Mutations in an antibody Fv designed against an Acidobacteriota protein

The target is a 6-phosphogluconate dehydrogenase NADP-binding domain-containing protein from unclassified Acidobacteriota.

Target sequence (residues cited without a prefix): MTRTPVGMIGLGIMGSAMSANLIKAGNDVIGYDILAKRRQAHRRAGGHIARSCSDVGSRASVVMSNRR

Starting Fv (heavy chain H: and light chain L:, each numbered sequentially): VH: QVQLQQSGPELVRPGASVKMSCKASGYTFTFFAMHWVKQRPGQALEWIGMINTLDSSATLNQKFRGKATLNVDKSSNTAYMQLSSLTSEDSAVYYCARLLNFEAYWGQGTTLTVSS VL: DIQMTQSPASLSASVGETVTITCRASENIDDELTWYQQKQGKSPQLLVYNADELAEGVPSRFSGSGSGTQFSLKINSLQPEDFGGYFCQHRSLGLWTFGGGTKLEVK

The predicted pose of the binder on its target:
Amino acid sequence: MTRTPVGMIGLGIMGSAMSANLIKAGNDVIGYDILAKRRQAHRRAGGHIARSCSDVGSRASVVMSNRR
Amino acid sequence: QVQLQQSGPELVRPGASVKMSCKASGYTFTFFAMHWVKQRPGQALEWIGMINTLDSSATLNQKFRGKATLNVDKSSNTAYMQLSSLTSEDSAVYYCARLLNFEAYWGQGTTLTVSS
Amino acid sequence: DIQMTQSPASLSASVGETVTITCRASENIDDELTWYQQKQGKSPQLLVYNADELAEGVPSRFSGSGSGTQFSLKINSLQPEDFGGYFCQHRSLGLWTFGGGTKLEVK
Repeated sequence: MTRTPVGMIGLGIMGSAMSANLIKAGNDVIGYDILAKRRQAHRRAGGHIARSCSDVGSRASVVMSNRR
Repeated sequence: QVQLQQSGPELVRPGASVKMSCKASGYTFTFFAMHWVKQRPGQALEWIGMINTLDSSATLNQKFRGKATLNVDKSSNTAYMQLSSLTSEDSAVYYCARLLNFEAYWGQGTTLTVSS
Repeated sequence: DIQMTQSPASLSASVGETVTITCRASENIDDELTWYQQKQGKSPQLLVYNADELAEGVPSRFSGSGSGTQFSLKINSLQPEDFGGYFCQHRSLGLWTFGGGTKLEVK
């Protein structure tokens, strides 16, 4: 049985901090951000990278979104 | 300094149960999941599962469901693993570990010998 | 579930040689591939993460490469301390999987 991953749209200051804490606690976090360097930082922290916002929605059962 | 100190070696008979411990120090225990890994002599590592140390929820490898039970005691910064219905196939070194993508901290291992 | 098939299972080499160990994933895992070193009687030590990024303190003679389903760990100019076990590992959603390991022995 696979774990229920958390989706994170927006990997700026708030999104990356929340994602890092979730990952440390043992959650799988599927994240997306328009900026490539933010996606790379998320991957380095142990996150999984989505191709788009809709990809996050299709792969995660709970999605957190940061305001723009 | 992050340290994971595991309990000493165990010699048990088939059919028994065993509980081993992993005491963490040098970091905030409840912020990081604790992983458990099995290694039989000369064999590959097998992931047993992990436990969220704040809420005690565990995720187990399907191969170890019914075999392994994971628990934590937050007041003593200690993770526990119980193995039940022991057979010779359970004889191995068992590690606790704090695993992230870019860093890993491992305990020294607990040797379990199941002998008739 | 994703299986990790590691080859060779054992390898003999001399100090100063260059060796390559491979790991194959049963399906695309992008670059989500980790390498560990484990010396006999010791706990594993992280070498490479994200397929090609060296962990802190790892000598530059180690390098990882690959993406998708095919991955390699290369060790240039083997040193005496490099002999031992090597394992690839993948973390999928909810499951951590190790390869079968490669034992690197002195010739």

Every structure and binding outcome below comes from prediction, not measurement.

The first step, H:N101D + L:L93M, is a neutral change in predicted binding. In the starting design, H:N101 in CDR-H3 hydrogen-bonds to the backbone of target R43 and R44, and L:L93 in CDR-L3 rests against D28 and H48. The variant docks differently, with H:D101 grazing R59 and L:M93 against S52, so it says little about the original contacts. The starting design remains the current lead.

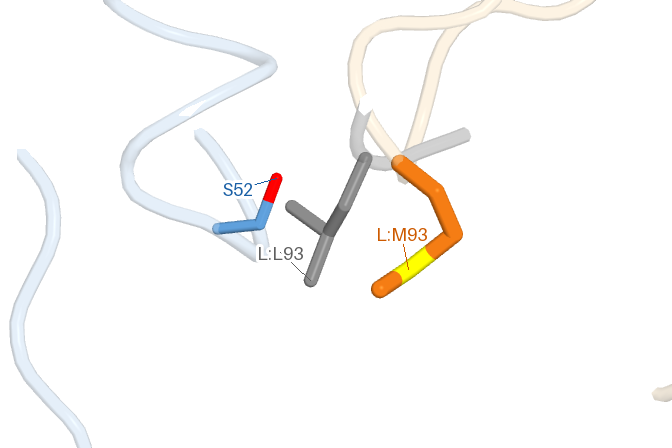
L:L93M near target S52, with the old binder laid onto the new pose, the old side chain in gray, the new in orange and the target in blue. In every panel, a dashed line is a polar contact in that particular model; some don't hold up in repeat predictions, and the text doesn't count them.

For H:F31R + H:F102E, we expect binding on par with the current lead's. H:31 in CDR-H1 only brushes K24 and A25 with either side chain. In CDR-H3, H:E102 trades packing against A45 for a salt bridge with R44, while contacts with R3 and I23 appear elsewhere. The gains may simply offset the loss, and neither mutation is kept.

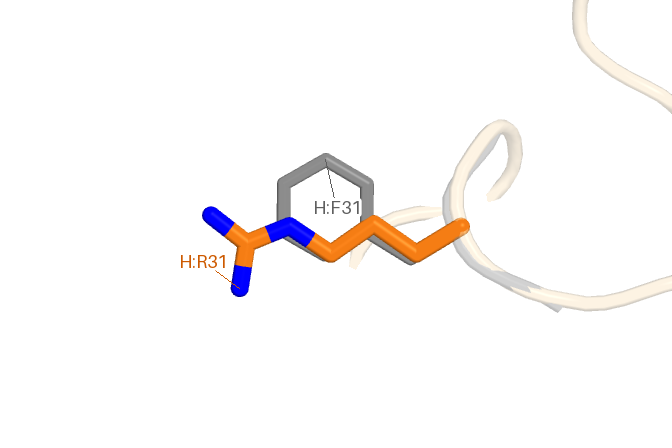
H:F31R, with no target residue close enough to be drawn.

The binder bearing L:D31N is predicted to hold the target as well as the current lead does. This CDR-L1 residue exchanges its salt bridge with R43 for a hydrogen bond. Neighboring L:D30 takes over the salt bridge, which plausibly makes the lost charge dispensable. The lead is unchanged.

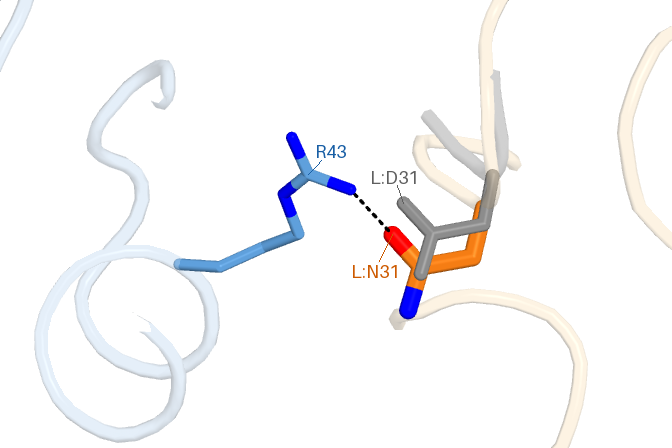
L:D31N beside target R43.

H:S57Y + L:D31N strengthens modelled binding. H:S57 in CDR-H2 has no steady partner, whereas the larger tyrosine lies against T2 and R3 in the target's N-terminal loop and hydrogen-bonds to the R3 backbone. H:N52 gains a hydrogen bond to the A25 backbone, and L:N31 keeps only marginal contact with R43. Because L:D31N alone is neutral, the tyrosine's added reach is the likelier cause. Both mutations enter the current lead.

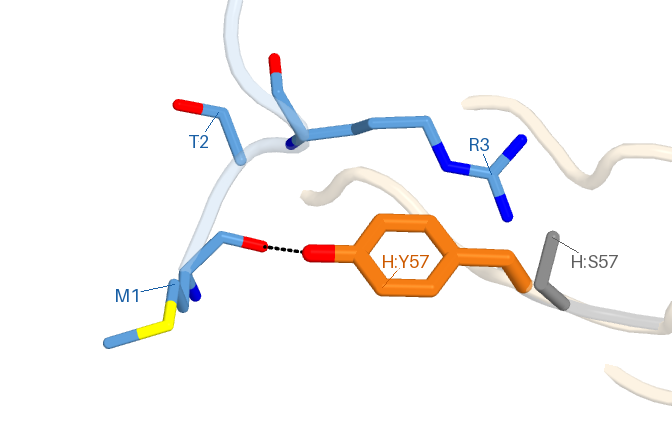
H:S57Y with target M1, T2 and R3.

The next step, H:L100F + H:N101S + L:Y49I + L:R91Y, is a large predicted setback. In the lead, H:L100 packs against K24, H:N101 and L:R91 hydrogen-bond to the backbone at R43, R44 and G46, and framework residue L:Y49 skims R44. The variant cannot be placed reliably on the target. Disrupting several backbone bonds at once may be responsible, but no single mutation can be blamed, and all are dropped.

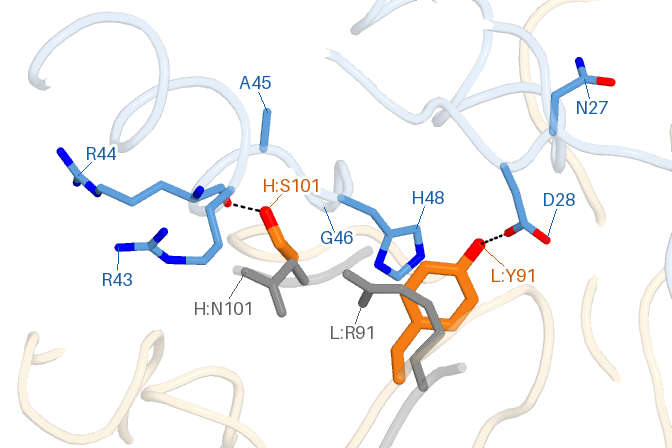
H:N101S + L:R91Y with target N27, D28, R43 to G46, and H48.

For H:F31N + L:E32K + L:L93F + L:W96R, we expect stronger binding than the current lead's. In CDR-L3, L:R96 forms a salt bridge with D28, where tryptophan has no stable contact, and L:F93 extends the leucine's packing on D28 and H48 to P5 and I30. L:K32 gives up the glutamate's salt bridge with R43 and hydrogen bond to H48, instead lying along G46 and H48 and bonding to the G47 backbone. H:N31 stays peripheral.

Elsewhere, L:N50 gains a bond to the R44 backbone, while H:Y57 and H:N101 lose their bonds to R3 and R43, respectively, and H:F102 leaves A45. Charge pairing at D28 and a broader aromatic contact are plausible reasons for the gain, though neither is isolated. All four mutations are carried forward.

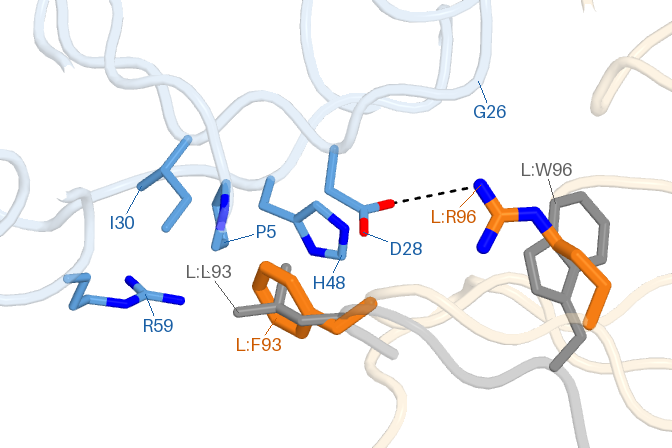
L:L93F + L:W96R with target P5, G26, D28, I30, H48 and R59.

The binder bearing L:S92A is computed to bind about as well as the current lead. Serine at this CDR-L3 position only grazes H48, and alanine only grazes D28 and H48, so the hydroxyl appears to contribute little. Serine is retained.

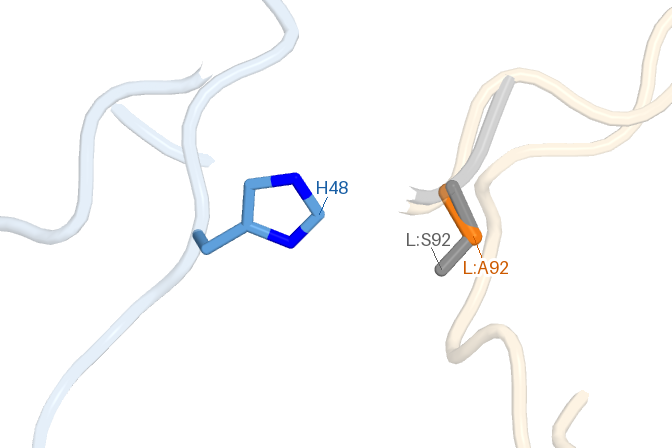
L:S92A near target H48.

H:Y57D + L:D30Y makes predicted binding far weaker. In the lead, H:Y57 packs against R3 and L:D30 pairs with R43; the variant has no dependable pose. Aspartate could in principle pair with R3, but it lacks the ring's packing surface, and tyrosine cannot replace the charge facing R43. Either loss could explain the result, and the lead stands.

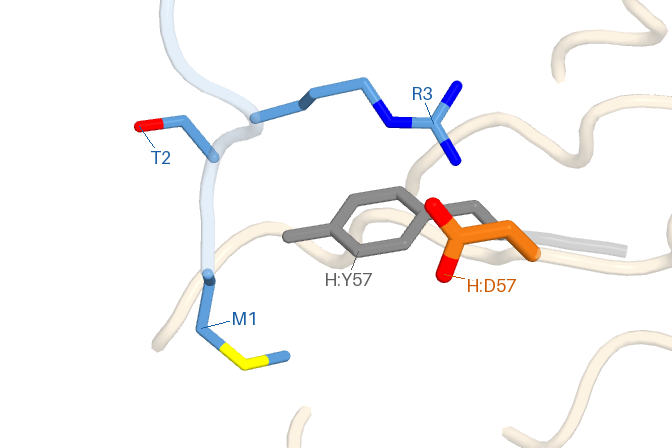
H:Y57D with target M1, T2 and R3, the variant laid onto the earlier pose.

H:N101L amounts to a neutral change in the prediction. Leucine replaces a hydrogen bond to the R44 backbone with packing against A45 and G46, and the salt bridge between L:E53 and R44 is lost. Nonpolar contact at this helix end seems to compensate for the polar ones. The mutation is not adopted.

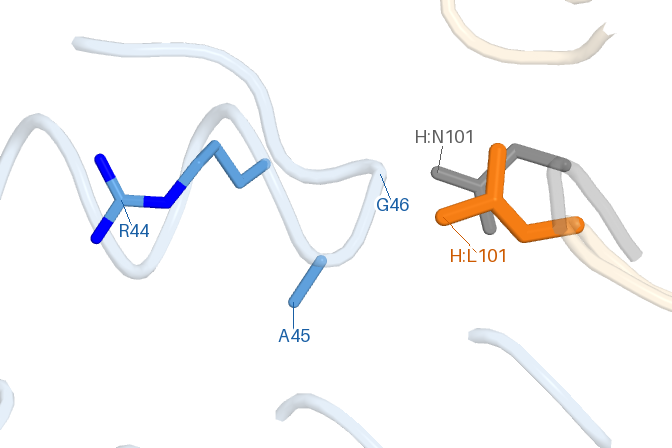
H:N101L with target R44, A45 and G46.

For L:L95T, binding is expected to be stronger than the current lead's. The smaller, more polar side chain in CDR-L3 largely withdraws from T2, and H:Y57 regains its hydrogen bond to the R3 backbone. Less bulk may let the target's N-terminus settle better, although the contacts do not clearly explain the gain. This variant becomes the current lead.

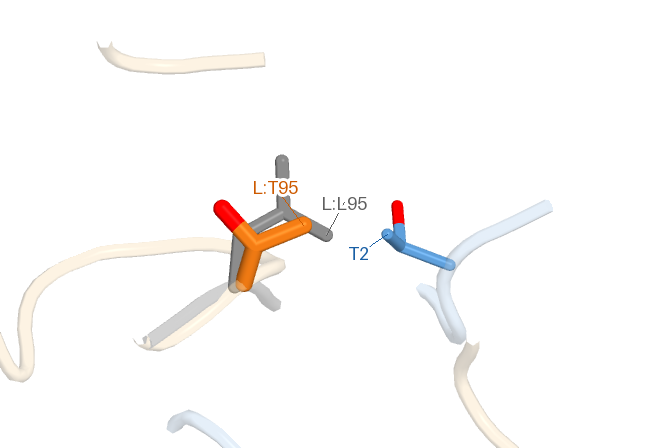
L:L95T beside target T2.

The binder bearing H:A33G + L:D30S + L:N50Q + L:R96Q is predicted to bind far worse than the current lead. No reliable complex emerges. The mutations remove the charges that pair with R43 and D28, lengthen the amide that bonds to the R44 backbone, and delete the CDR-H1 methyl group next to A25. Glycine could also loosen the main-chain hydrogen bond between H:33 and K24. These effects cannot be separated, and the set is discarded.

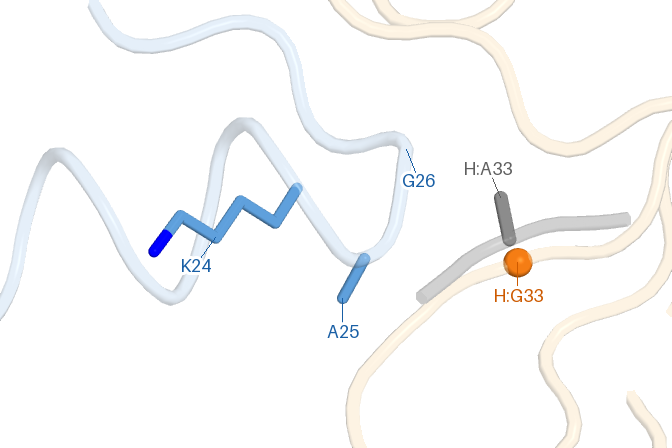
H:A33G with target K24, A25 and G26, the variant laid onto the earlier pose.

H:Y57I leaves modelled affinity about where it is. Isoleucine still packs against R3 but cannot make the tyrosine's hydrogen bond to the backbone. This suggests that bulk matters more than the hydroxyl here, and it cautions against crediting that bond for the effect of L:L95T. The lead keeps tyrosine.

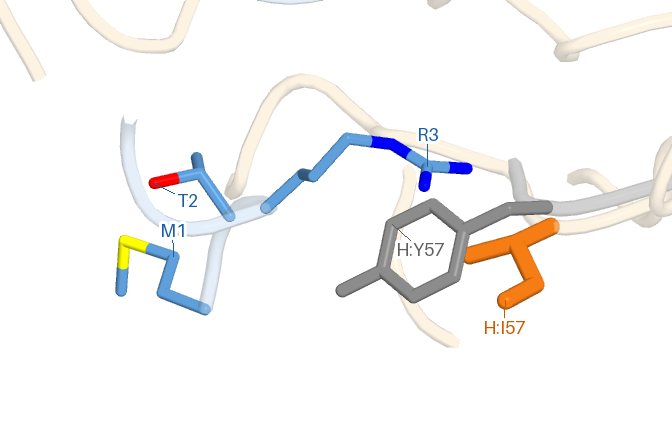
H:Y57I with target M1, T2 and R3.

The step L:N50R + L:E53L is a large setback in computed binding. In the lead, both CDR-L2 residues engage R44, L:N50 through a hydrogen bond to its backbone and L:E53 through a salt bridge. In the variant, L:L53 has no steady contact, and L:R50 presses a positive charge against R44. Repulsion without a nearby acid to offset it is a likely cause. Neither mutation is kept.

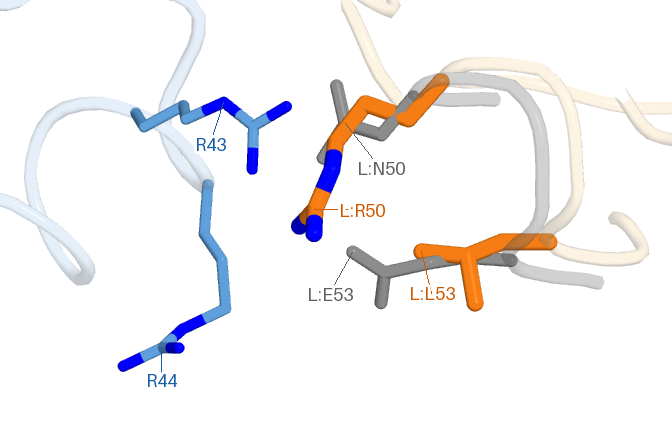
L:N50R + L:E53L with target R43 and R44.

For H:A33L + H:N101Y, we expect much weaker binding than the current lead's. H:Y101 trades the bond to R44 for packing against I23, A45 and G46 and a bond to the A45 backbone. H:L33, however, loses the main-chain hydrogen bond with K24, and its neighbors slip too: H:F32 shifts from K24 to A25, H:M50 leaves G26, and H:N52 loses its bond to A25. Leucine is probably too large for this close approach, although the tyrosine may share responsibility. The lead is unchanged.

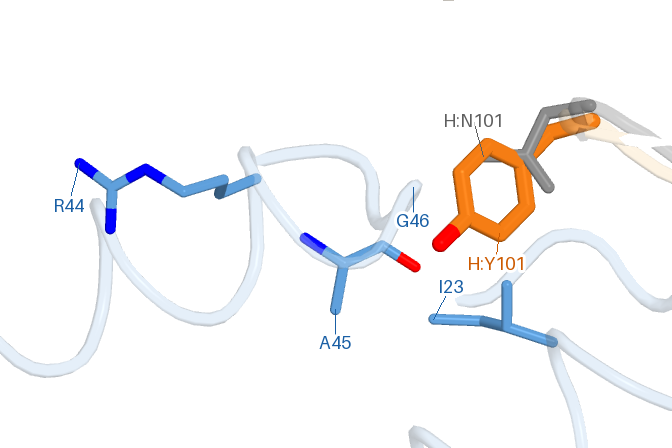
H:N101Y with target I23, R44, A45 and G46, the old binder laid onto the new pose.

The binder bearing H:A33G + H:N52S + L:N50D + L:E53N is predicted to hold the target far less well than the current lead. Its placement is too uncertain for contacts to be read. In the lead, H:A33 and H:N52 bond to the backbone of K24 and A25, while L:N50 and L:E53 engage R44, so two patches may weaken together. Both variants containing H:A33G fare badly, but each carries three other mutations. This set is also dropped.

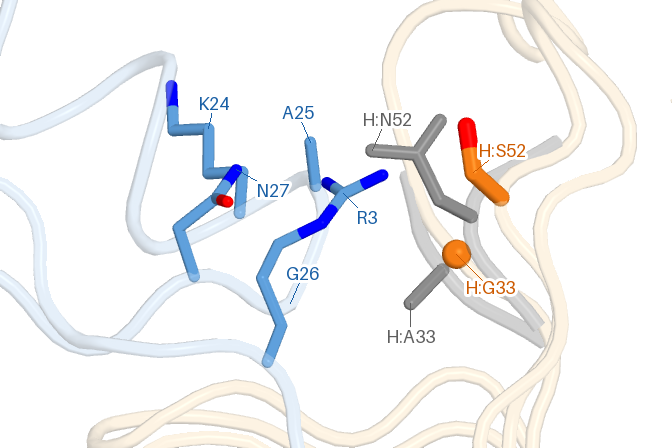
H:A33G + H:N52S with target R3 and K24 to N27, the variant laid onto the earlier pose.

L:E53Y makes predicted binding neither stronger nor weaker. Tyrosine gives up the salt bridge and makes only glancing contact with R44. That bridge therefore seems dispensable on its own, which points toward the accompanying mutations, notably L:N50R, in the earlier setbacks involving L:53. Glutamate is retained.

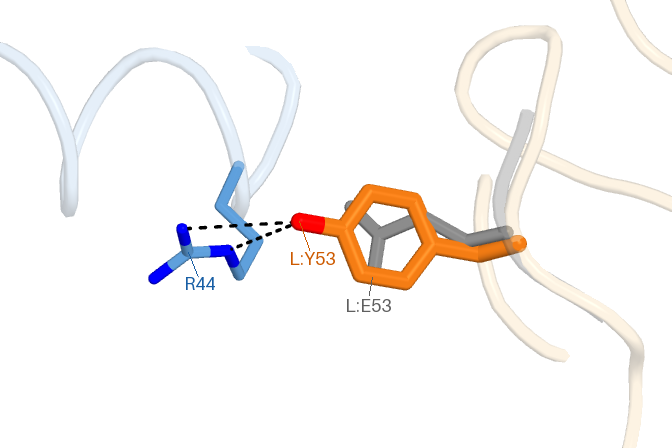
L:E53Y beside target R44.

The best design overall is the lead established by L:L95T, carrying H:F31N + H:S57Y + L:D31N + L:E32K + L:L93F + L:L95T + L:W96R. Its predicted binding is far better than the starting design's, and its interface is modelled with confidence.

Final Fv: VH: QVQLQQSGPELVRPGASVKMSCKASGYTFTNFAMHWVKQRPGQALEWIGMINTLDSYATLNQKFRGKATLNVDKSSNTAYMQLSSLTSEDSAVYYCARLLNFEAYWGQGTTLTVSS VL: DIQMTQSPASLSASVGETVTITCRASENIDNKLTWYQQKQGKSPQLLVYNADELAEGVPSRFSGSGSGTQFSLKINSLQPEDFGGYFCQHRSFGTRTFGGGTKLEVK

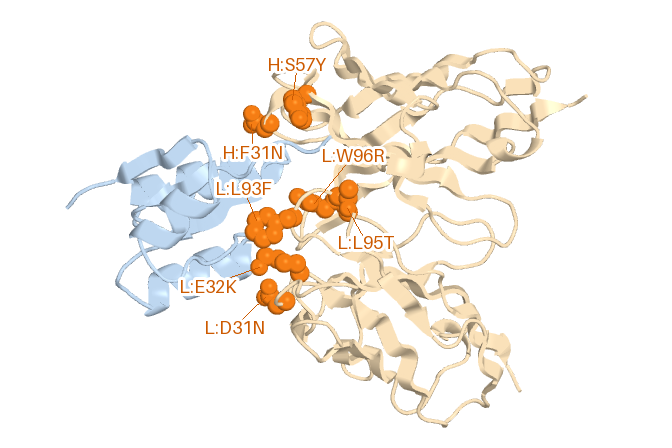
The final complex, with the target in pale blue, the binder in pale orange and side chains that differ from the start as orange spheres.

The predictions favor a heavy chain that fits closely against target K24 to G26, with a small alanine at H:33, a hydrogen-bonding amide at H:52, and hydrophobic packing from H:F32, H:M50 and H:L100. At the target's N-terminus, they favor a bulky residue such as tyrosine or isoleucine at H:57 against R3, which also pairs with H:D55, and threonine over leucine at L:95. In the light chain, the favored combination places an aromatic ring at L:93 over P5, I30 and H48, arginine at L:96 beside D28, and lysine at L:32 along G46 to H48. The L:G94 backbone also bonds to D28, an acid at L:30 meets R43, and a short neutral amide at L:50 reaches the R44 backbone.

H:31, H:101, L:31, L:53 and L:92 each tolerate at least some substitution. The predictions argue against positive charge at L:50 and, with less certainty because the mutations come in groups, against enlarging or shrinking H:A33, placing a short acid at H:57, or removing the charges that face D28 and R43.